# An antibody Fv against an AsnC family regulator

The binder covers a helix, the loop leading into it and the neighbouring strands of an AsnC family transcriptional regulator from Paracoccaceae. The helix presents two tyrosines, an alanine and three acidic side chains.

Target sequence: MRAVFVQFRCTPGRTYEVADAIYDREVVSELYSTSGEYDLLAKVYIPEEEDVGRFLSDRLFDIPGIVRTLTTMTFRAF

Starting Fv: VH: QVQLQQSGTELVMPGASVKMSCKASGYTSTQVAFHWVKQRPGQGLEWIGSIDLGTSDTSHNEKFKGKATLTVDESSSTAYMQLSSLTSEDSAVYFCSRSKTIVLVLDYWGQGTSVTVSS VL: DIVLTQSPAILSVSPGERVSFSCRASQNIYNVLHWYQQRTNESPRLIIKYATTLLSGIPSRFSGSGSGTDFTLSINSVESEDIADYYCQQGQSLPITFGGGTKLELK

Predicted structure:
């Protein structure tokens, strides 16, 4: 399992609905509301053998109300 | 399956305090908040406040600041509410409920704790 | 605080009739409006979230509609088990607020 961080920019007024939908997908270990260019930050554990782009696209990116995302790959925790 | 089990009925005297509990089971994440809701006989629902299980951060309805004190024990997934300086206005059923931390959707509810303040 | 006004206070209907519950918000809450059912001597139960999303295990005769400030809960064919009080709740901002409730009765 490797940790990947995903930030979500949401349609105004839909951030809570998007957050709730993200929770319901049961793939995110932690979810936070954030300020700045993005509205939500998710921590996702992905199996080492999985393609990250496909994993996220299949499970999260079809949620209505997501305007854009930024995915940050990780390699090793310090 | 998530279940919320609340402590039993309280019969108390005016001026006293009461502390009630709400234990969650069937859950594996700390990204939840416990909410407390008051319902007087024959009346509607009134939100008292909430406490985050993981951080112990609280939010209160201003009406209940100083009346209700919220605490939580993360290791047992149990939330507590203490009501102080009880009056007849505090006679009600008190529900605990749950939300995921970011959203304000009350998806599971306890059975309620009845508090009767005798004169 | 966001005020939710439910109307009417009491709905009396015969089994099989269609019924609608109104909830009006004092300001725009987008679709962040949730509906709860409370039977006599029971806890509230979430039946619809985000105005229109039916919770698992809730009969399909229940539906929700609306956005902004005007919201409706509907039961297209009332059954005896639907006798309860119904509350709307906004989750757009703290403090959480509920409507005053609508009591559903059978004639």
């Amino acid at each position: 399992m490797r940790a990947v961080f995903v930030q979500f920019r949401c349609t105004p007024g839909r951030t809570y609905e998007v957050a709730d939908a993200i929770y319901d997908r049961e793939v995110v270990s932690e979810l936070y509301s954030t300020s700045g260019e993005y509205d939500l930050l998710a921590k996702v554990y992905i199996p080492e053998e999985e393609d990250v782009g496909r994993f996220l696209s299949d499970r999260l990116f079809d949620i209505p109300g997501i305007v854009r995302t930024l995915t940050t790959m990780t390699f090793r925790a310090f | 399956q998530v279940q919320l089990q609340q402590s039993g009925t309280e019969l108390v005297m005016p001026g006293a305090s009461v502390k009630m509990s709400c234990k969650a089971s069937g859950y594996t994440s700390t990204q939840v908040a416990f909410h407390w809701v008051k319902q007087r006989p024959g009346q509607g629902l009134e939100w008292i406040g909430s406490i985050d299980l993981g951080t112990s951060d609280t939010s209160h309805n201003e009406k209940f600041k100083g009346k209700a004190t919220l605490t939580v024990d993360e290791s047992s997934s149990t939330a507590y509410m203490q009501l102080s300086s009880l009056t007849s206005e505090d006679s009600a059923v008190y529900f605990c409920s749950r939300s995921k931390t970011i959203v304000l959707v009350l998806d599971y509810w306890g059975q309620g704790t009845s508090v009767t303040v005798s004169s | 605080d966001i005020v939710l006004t439910q109307s009417p206070a009491i709905l009396s209907v015969s089994p099989g009739e269609r019924v609608s519950f109104s909830c009006r918000a004092s300001q725009n809450i987008y679709n962040v409006l949730h509906w709860y059912q409370q039977r006599t001597n029971e806890s509230p139960r979430l039946i619809i979230k985000y105005a229109t999303t039916l919770l698992s295990g809730i009969p399909s005769r229940f539906s929700g509609s609306g956005s902004g400030t005007d919201f409706t809960l509907s039961i297209n064919s009332v059954e005896s088990e639907d006798i309860a009080d119904y509350y709307c709740q906004q989750g757009q901002s703290l403090p959480i607020t509920f409507g005053g409730g609508t009591k559903l009765e059978l004639k």

Numbering is sequential along each chain. Binder residues are labelled heavy or light, and all others are the target's. Initially, heavy Ile102 and heavy Val103 in CDR-H3 sit against Ala19 and Tyr23, while light Tyr50 in CDR-L2 lies across Tyr16, Glu17 and Asp20.

All structures and binding outcomes here are computed, not measured.

## 1. Heavy 31, light 31 and 51

Carrying heavy Gln31 to Met, light Asn31 to Trp and light Ala51 to Val, the variant roughly matches the starting baseline in predicted binding. Heavy Met31 trades Glu30 contact and a hydrogen bond to the Leu31 backbone for packing against Tyr23 and Ser29. Light Trp31 swaps a hydrogen bond to Glu17 for contact with Gly13 and Arg14, while light 51 makes no steady contact. These exchanges may cancel, and the baseline stays.

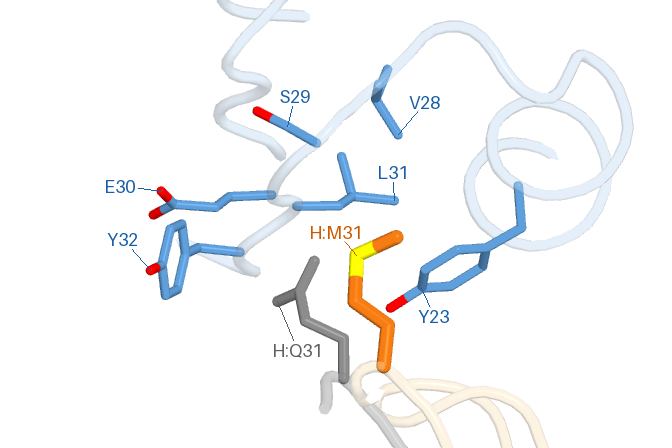
Heavy Gln31 to Met near Tyr23, Ser29, Glu30 and Leu31, with the old side chain gray, the new orange and target residues blue. Only one of the repeated predictions is pictured each time, with dashes for its possible hydrogen bonds; a bond that most other predictions lack is treated as absent in the text.

## 2. Heavy 101 and 103

Heavy Thr101 to Ser with heavy Val103 to Glu amounts to a large predicted setback. The variant cannot be placed reliably. The threonine only grazes Tyr23, but the valine nestles among Tyr16, Ala19, Asp20 and Tyr23, where a carboxylate would probably be partly buried and repelled by Asp20.

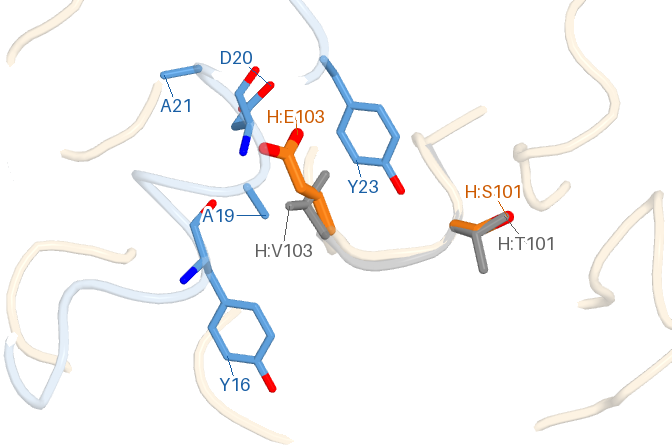
Heavy Val103 to Glu and Thr101 to Ser, laid onto the baseline pose near Ala19, Asp20 and Tyr23.

## 3. Heavy 100 and light 31

In short, heavy Lys100 to Phe with light Asn31 to Tyr likely worsens binding. The phenylalanine keeps Tyr23 contact but removes a positive charge near Asp20 and Asp24. Light Tyr31 meets Arg14 instead of bonding to Glu17, and light Tyr50 loses its Asp20 hydrogen bond. Any of these polar losses could contribute.

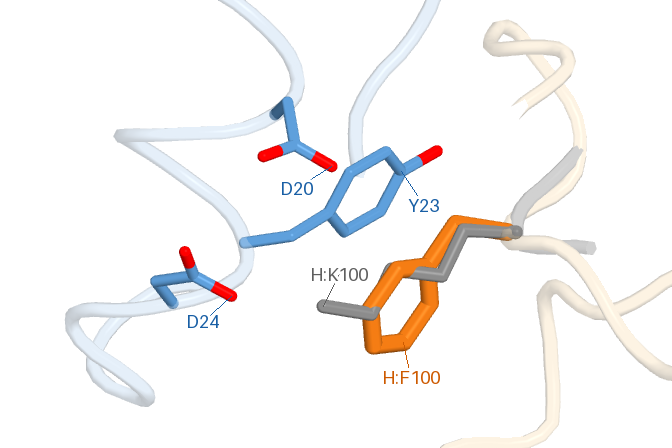
Heavy Lys100 to Phe beside Asp20, Tyr23 and Asp24.

## 4. Light 31 and 50

Light Asn31 to Tyr with light Tyr50 to Asp makes predicted binding far weaker. No dependable pose emerges. The likelier cause is the aspartate, which replaces a ring lying on the helix with a negative charge facing Glu17 and Asp20.

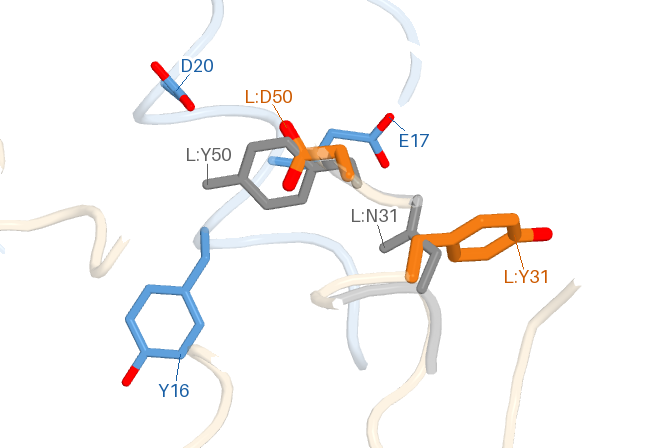
Light Tyr50 to Asp and Asn31 to Tyr, superposed on the baseline pose by Tyr16, Glu17 and Asp20.

## 5. Heavy 100 and 102

Given heavy Lys100 to Arg and heavy Ile102 to Leu, modelled binding stays about level. Arginine preserves the charge and Tyr23 contact. Leucine keeps the backbone hydrogen bond to Tyr23 and still touches Tyr23, Leu31 and Tyr32. Losing its Ala19 contact and the bond from light Tyr50 to Asp20 appears tolerable, but neither edit is kept.

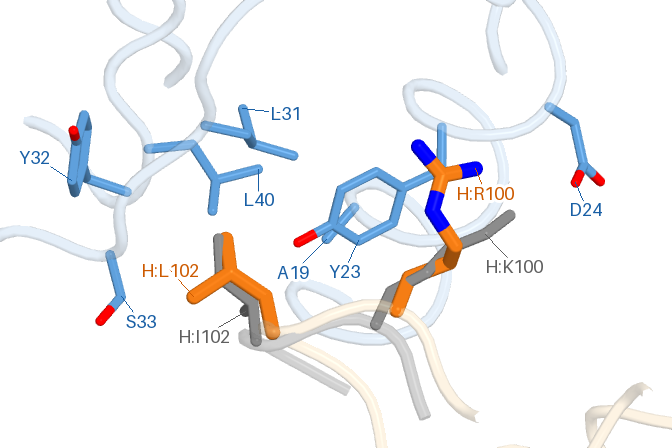
Heavy Ile102 to Leu and Lys100 to Arg among Ala19, Tyr23, Leu31 and Tyr32.

## 6. Heavy 100 and 102, light 96

The binder bearing heavy Lys100 to Leu, heavy Ile102 to Leu and light Ile96 to Leu is predicted to engage far less tightly than the baseline. Its placement is uncertain. Since heavy Leu102 is tolerated in variant 5 and light Ile96 has no steady contact, suspicion falls on losing the lysine.

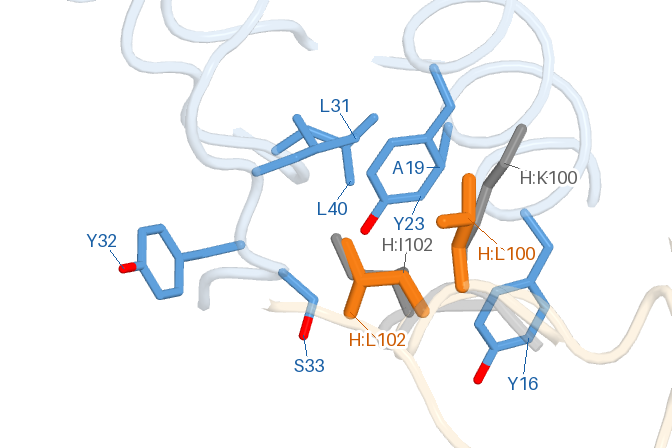
Heavy Ile102 to Leu and Lys100 to Leu near Ala19, Tyr23 and Tyr32.

## 7. Light 31 and 50

Carrying light Asn31 to Trp and light Tyr50 to Phe, the binder forms a far stronger predicted interaction and becomes the baseline. The tryptophan again exchanges Glu17 for Gly13 and Arg14. The phenylalanine still covers Tyr16, Glu17 and Asp20, without the hydroxyl's bonds to Asp20 and the Tyr16 backbone.

Heavy Lys100 gains a hydrogen bond to the Asp20 backbone, heavy Gln31 moves from Glu30 and Leu31 to Tyr23, and heavy Val103 leaves Tyr16. As the tryptophan also appears in neutral variant 1, removing the hydroxyl may be what lets the Fv settle better.

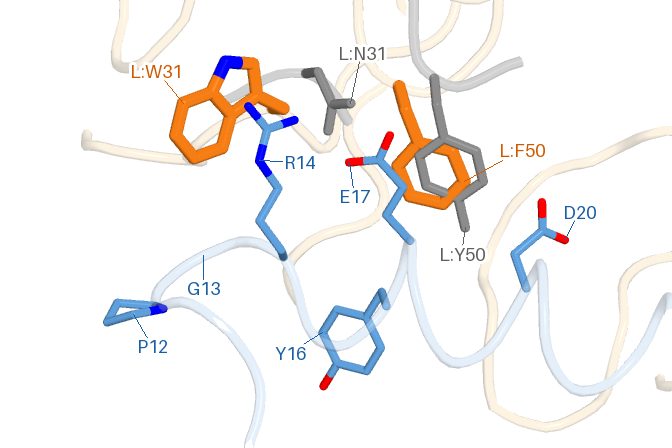
Light Tyr50 to Phe and Asn31 to Trp against Gly13, Arg14, Tyr16, Glu17 and Asp20.

## 8. Light 30 and 50

Light Tyr30 to Phe with light Phe50 to Met is a predicted setback. Both keep their partners, but heavy Lys100 loses its hydrogen bond and salt bridge to Asp20, and heavy Gln31 returns to its starting contacts. A flexible methionine may support the new seating less well than a ring.

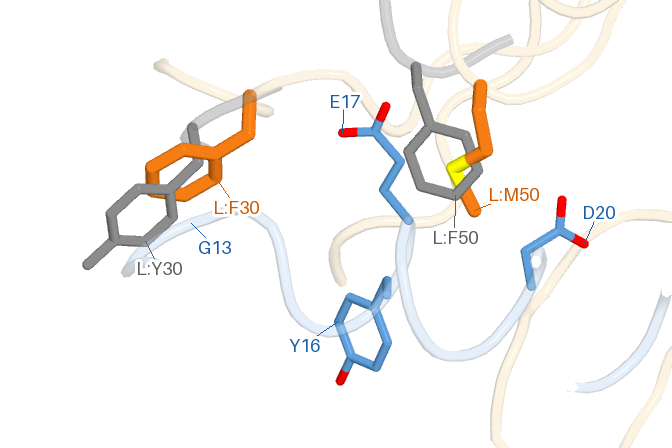
Light Phe50 to Met and Tyr30 to Phe with Gly13, Tyr16, Glu17 and Asp20.

## 9. Heavy 31 and light 30

The short version for heavy Gln31 to Met with light Tyr30 to Asp is likely better binding, and both edits join the baseline. The methionine keeps Tyr23 contact and adds Val28 and Ser29, while the aspartate touches Gly13 just as the tyrosine does. Broader packing is a plausible cause, though the new charge could also help.

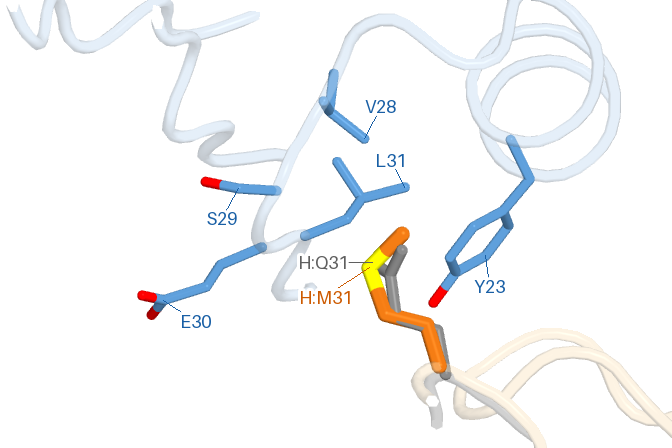
Heavy Gln31 to Met beside Tyr23, Val28 and Ser29.

## 10. Heavy 27 and light 50

Heavy Tyr27 to Leu with light Phe50 to Pro makes computed binding far weaker, leaving no trustworthy pose. Proline cannot cover the helix as a phenyl ring does and may distort CDR-L2. Replacing heavy Tyr27, which rests against Glu26, could add to the cost.

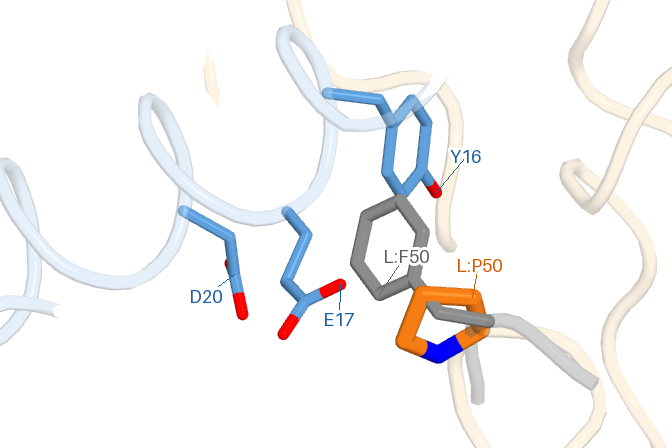
Light Phe50 to Pro by Tyr16, Glu17 and Asp20.

## 11. Heavy 27 and light 50

Given heavy Tyr27 to Thr and light Phe50 to Tyr, predicted binding drops sharply. The hydroxyl restores its hydrogen bonds, yet heavy Val103 leaves Ala19 and Tyr23 for Tyr16, and heavy Met31 loses Val28. Satisfying the hydroxyl may cost packing elsewhere, although heavy Thr27 also gives up Glu26, so the blame cannot be separated.

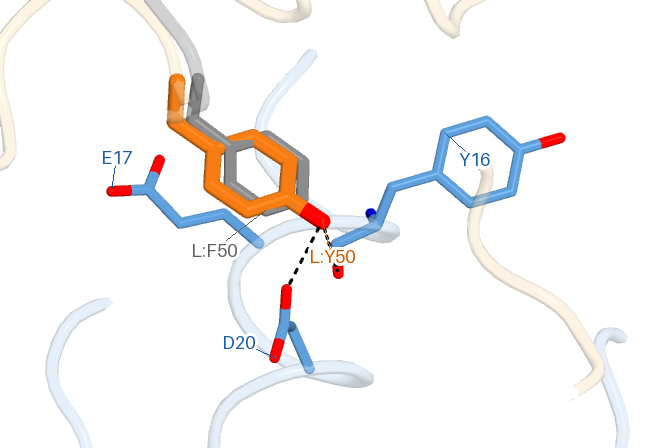
Light Phe50 to Tyr against Tyr16, Glu17 and Asp20.

## 12. Heavy 102, light 50 and 92

The binder bearing heavy Ile102 to His, light Phe50 to Lys and light Gln92 to Glu is expected to engage far less tightly. It finds no reliable placement. Light Gln92 only brushes Tyr16, so the damage more probably comes from making both hydrophobic contacts polar: the isoleucine against Tyr23, Leu31 and Tyr32, and the ring on the helix.

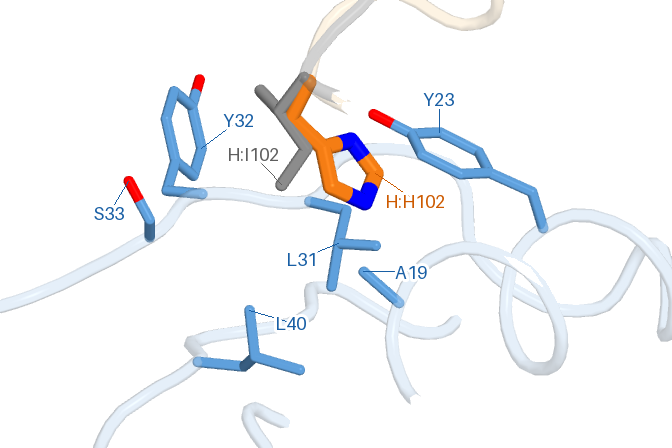
Heavy Ile102 to His, laid onto the baseline pose among Tyr23, Leu31 and Tyr32.

## 13. Heavy 101 and light 30

Carrying heavy Thr101 to Lys and light Asp30 to Lys, the variant forms a weaker predicted interaction than the baseline. Heavy 101 still grazes Tyr23 and light 30 still meets Gly13, so the contacts do not explain the loss.

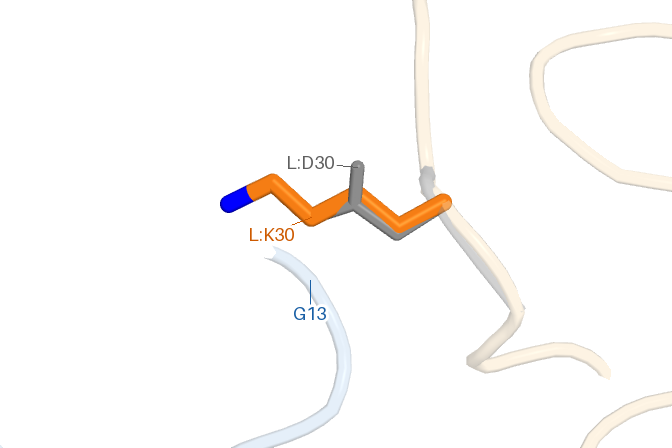
Light Asp30 to Lys beside Gly13.

## 14. Heavy 101 and 102

Heavy Thr101 to Ile with heavy Ile102 to Leu comes out about neutral in the prediction and is not kept. Heavy 101 stays marginal, and leucine reproduces the backbone hydrogen bond and the packing against Tyr23, Leu31 and Tyr32. Either isomer seems to fit.

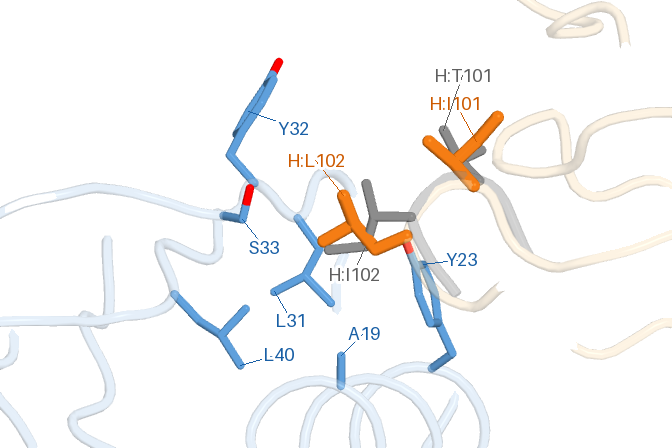
Heavy Ile102 to Leu and Thr101 to Ile near Tyr23, Leu31 and Tyr32.

## 15. Light 32, 51 and 92

Briefly, light Val32 to Asn, light Ala51 to Val and light Gln92 to Leu likely improve binding, and all enter the baseline. Light 32 and 92 skim Tyr16 before and after, the asparagine also brushes Gly13, and light 51 still has no steady partner. Such faint contacts neither explain the gain nor single out an edit.

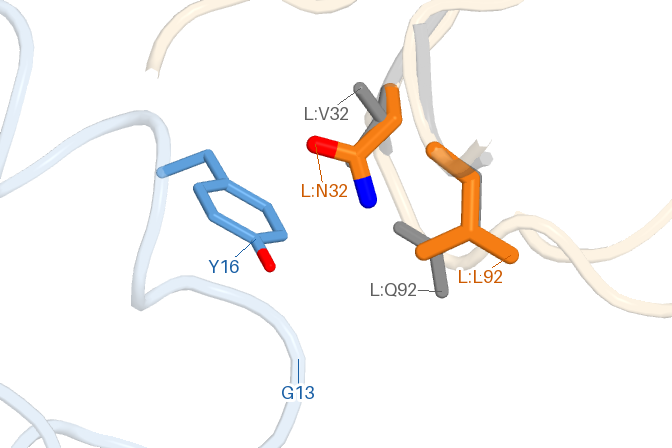
Light Val32 to Asn and Gln92 to Leu near Gly13 and Tyr16.

## 16. Light 30 and 50

Light Asp30 to His with light Phe50 to His makes modelled binding weaker. Light His30 keeps Gly13 contact. Light His50 gains a hydrogen bond to Asp20 but loses Tyr16, and heavy Met31 loses the Glu30 contact it has in this baseline. Again, a polar bond seems a poor exchange for packing.

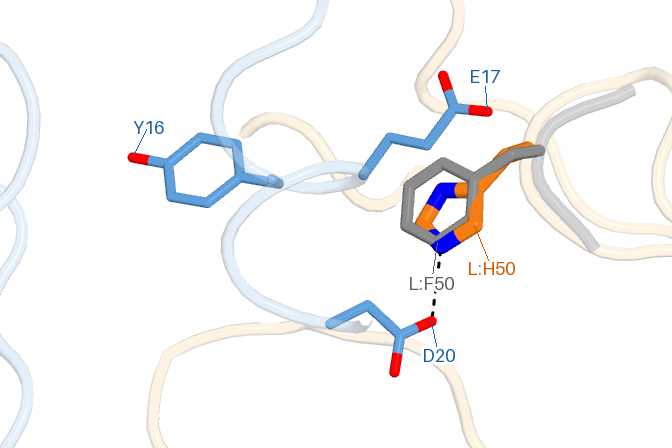
Light Phe50 to His by Tyr16, Glu17 and Asp20.

## 17. Heavy 27 and 102, light 49

Given heavy Tyr27 to Asn, heavy Ile102 to Thr and light Lys49 to Phe, predicted binding falls steeply, with no credible pose. Heavy Tyr27 has no steady contact in this baseline. The likelier causes are the smaller, polar threonine at a hydrophobic site and removal of the salt bridge from light Lys49 to Asp20.

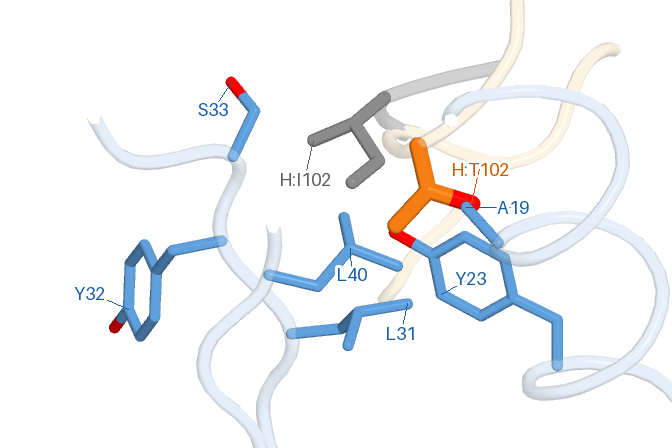
Heavy Ile102 to Thr, superposed on the baseline pose among Ala19, Tyr23, Leu31 and Tyr32.

## What this target wants

The best design is variant 15, combining the edits of variants 7, 9 and 15. Its interface is confidently modelled, and its predicted binding is far better than the start's.

Final Fv: VH: QVQLQQSGTELVMPGASVKMSCKASGYTSTMVAFHWVKQRPGQGLEWIGSIDLGTSDTSHNEKFKGKATLTVDESSSTAYMQLSSLTSEDSAVYFCSRSKTIVLVLDYWGQGTSVTVSS VL: DIVLTQSPAILSVSPGERVSFSCRASQNIDWNLHWYQQRTNESPRLIIKFVTTLLSGIPSRFSGSGSGTDFTLSINSVESEDIADYYCQQGLSLPITFGGGTKLELK

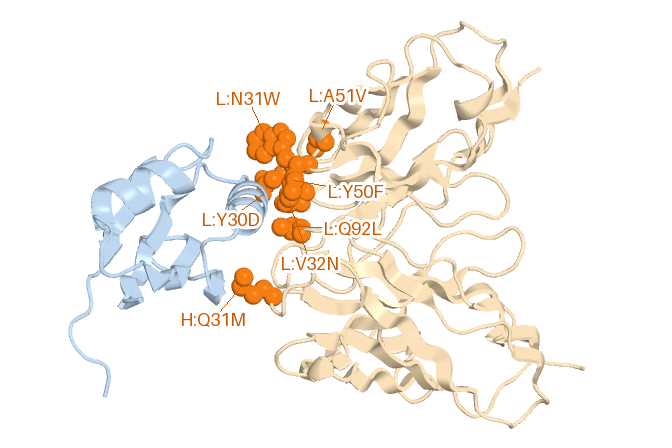
The final complex, with the target pale blue, the binder pale orange and side chains that differ from the start as orange spheres.

The predictions favor hydrophobic packing along the helix, with positive charges beside its aspartates. At the centre they prefer Ile or Leu at heavy 102 against Tyr23, Leu31 and Tyr32, Val at heavy 103 over Ala19, and Phe at light 50 across Tyr16, Glu17 and Asp20. Heavy Lys100 pairs with Asp20 and Asp24, with arginine apparently tolerated, and light Lys49 also pairs with Asp20. At the edges, the favored design has heavy Met31 reaching Val28 through Glu30, and light Trp31 and light Asp30 on the Gly13 loop.

The predictions disfavor acidic side chains facing Asp20, an uncharged heavy 100, polar residues at heavy 102 and every tested alternative to Phe at light 50, even those that add hydrogen bonds. Because the edits always come in groups, each of these preferences remains an inference.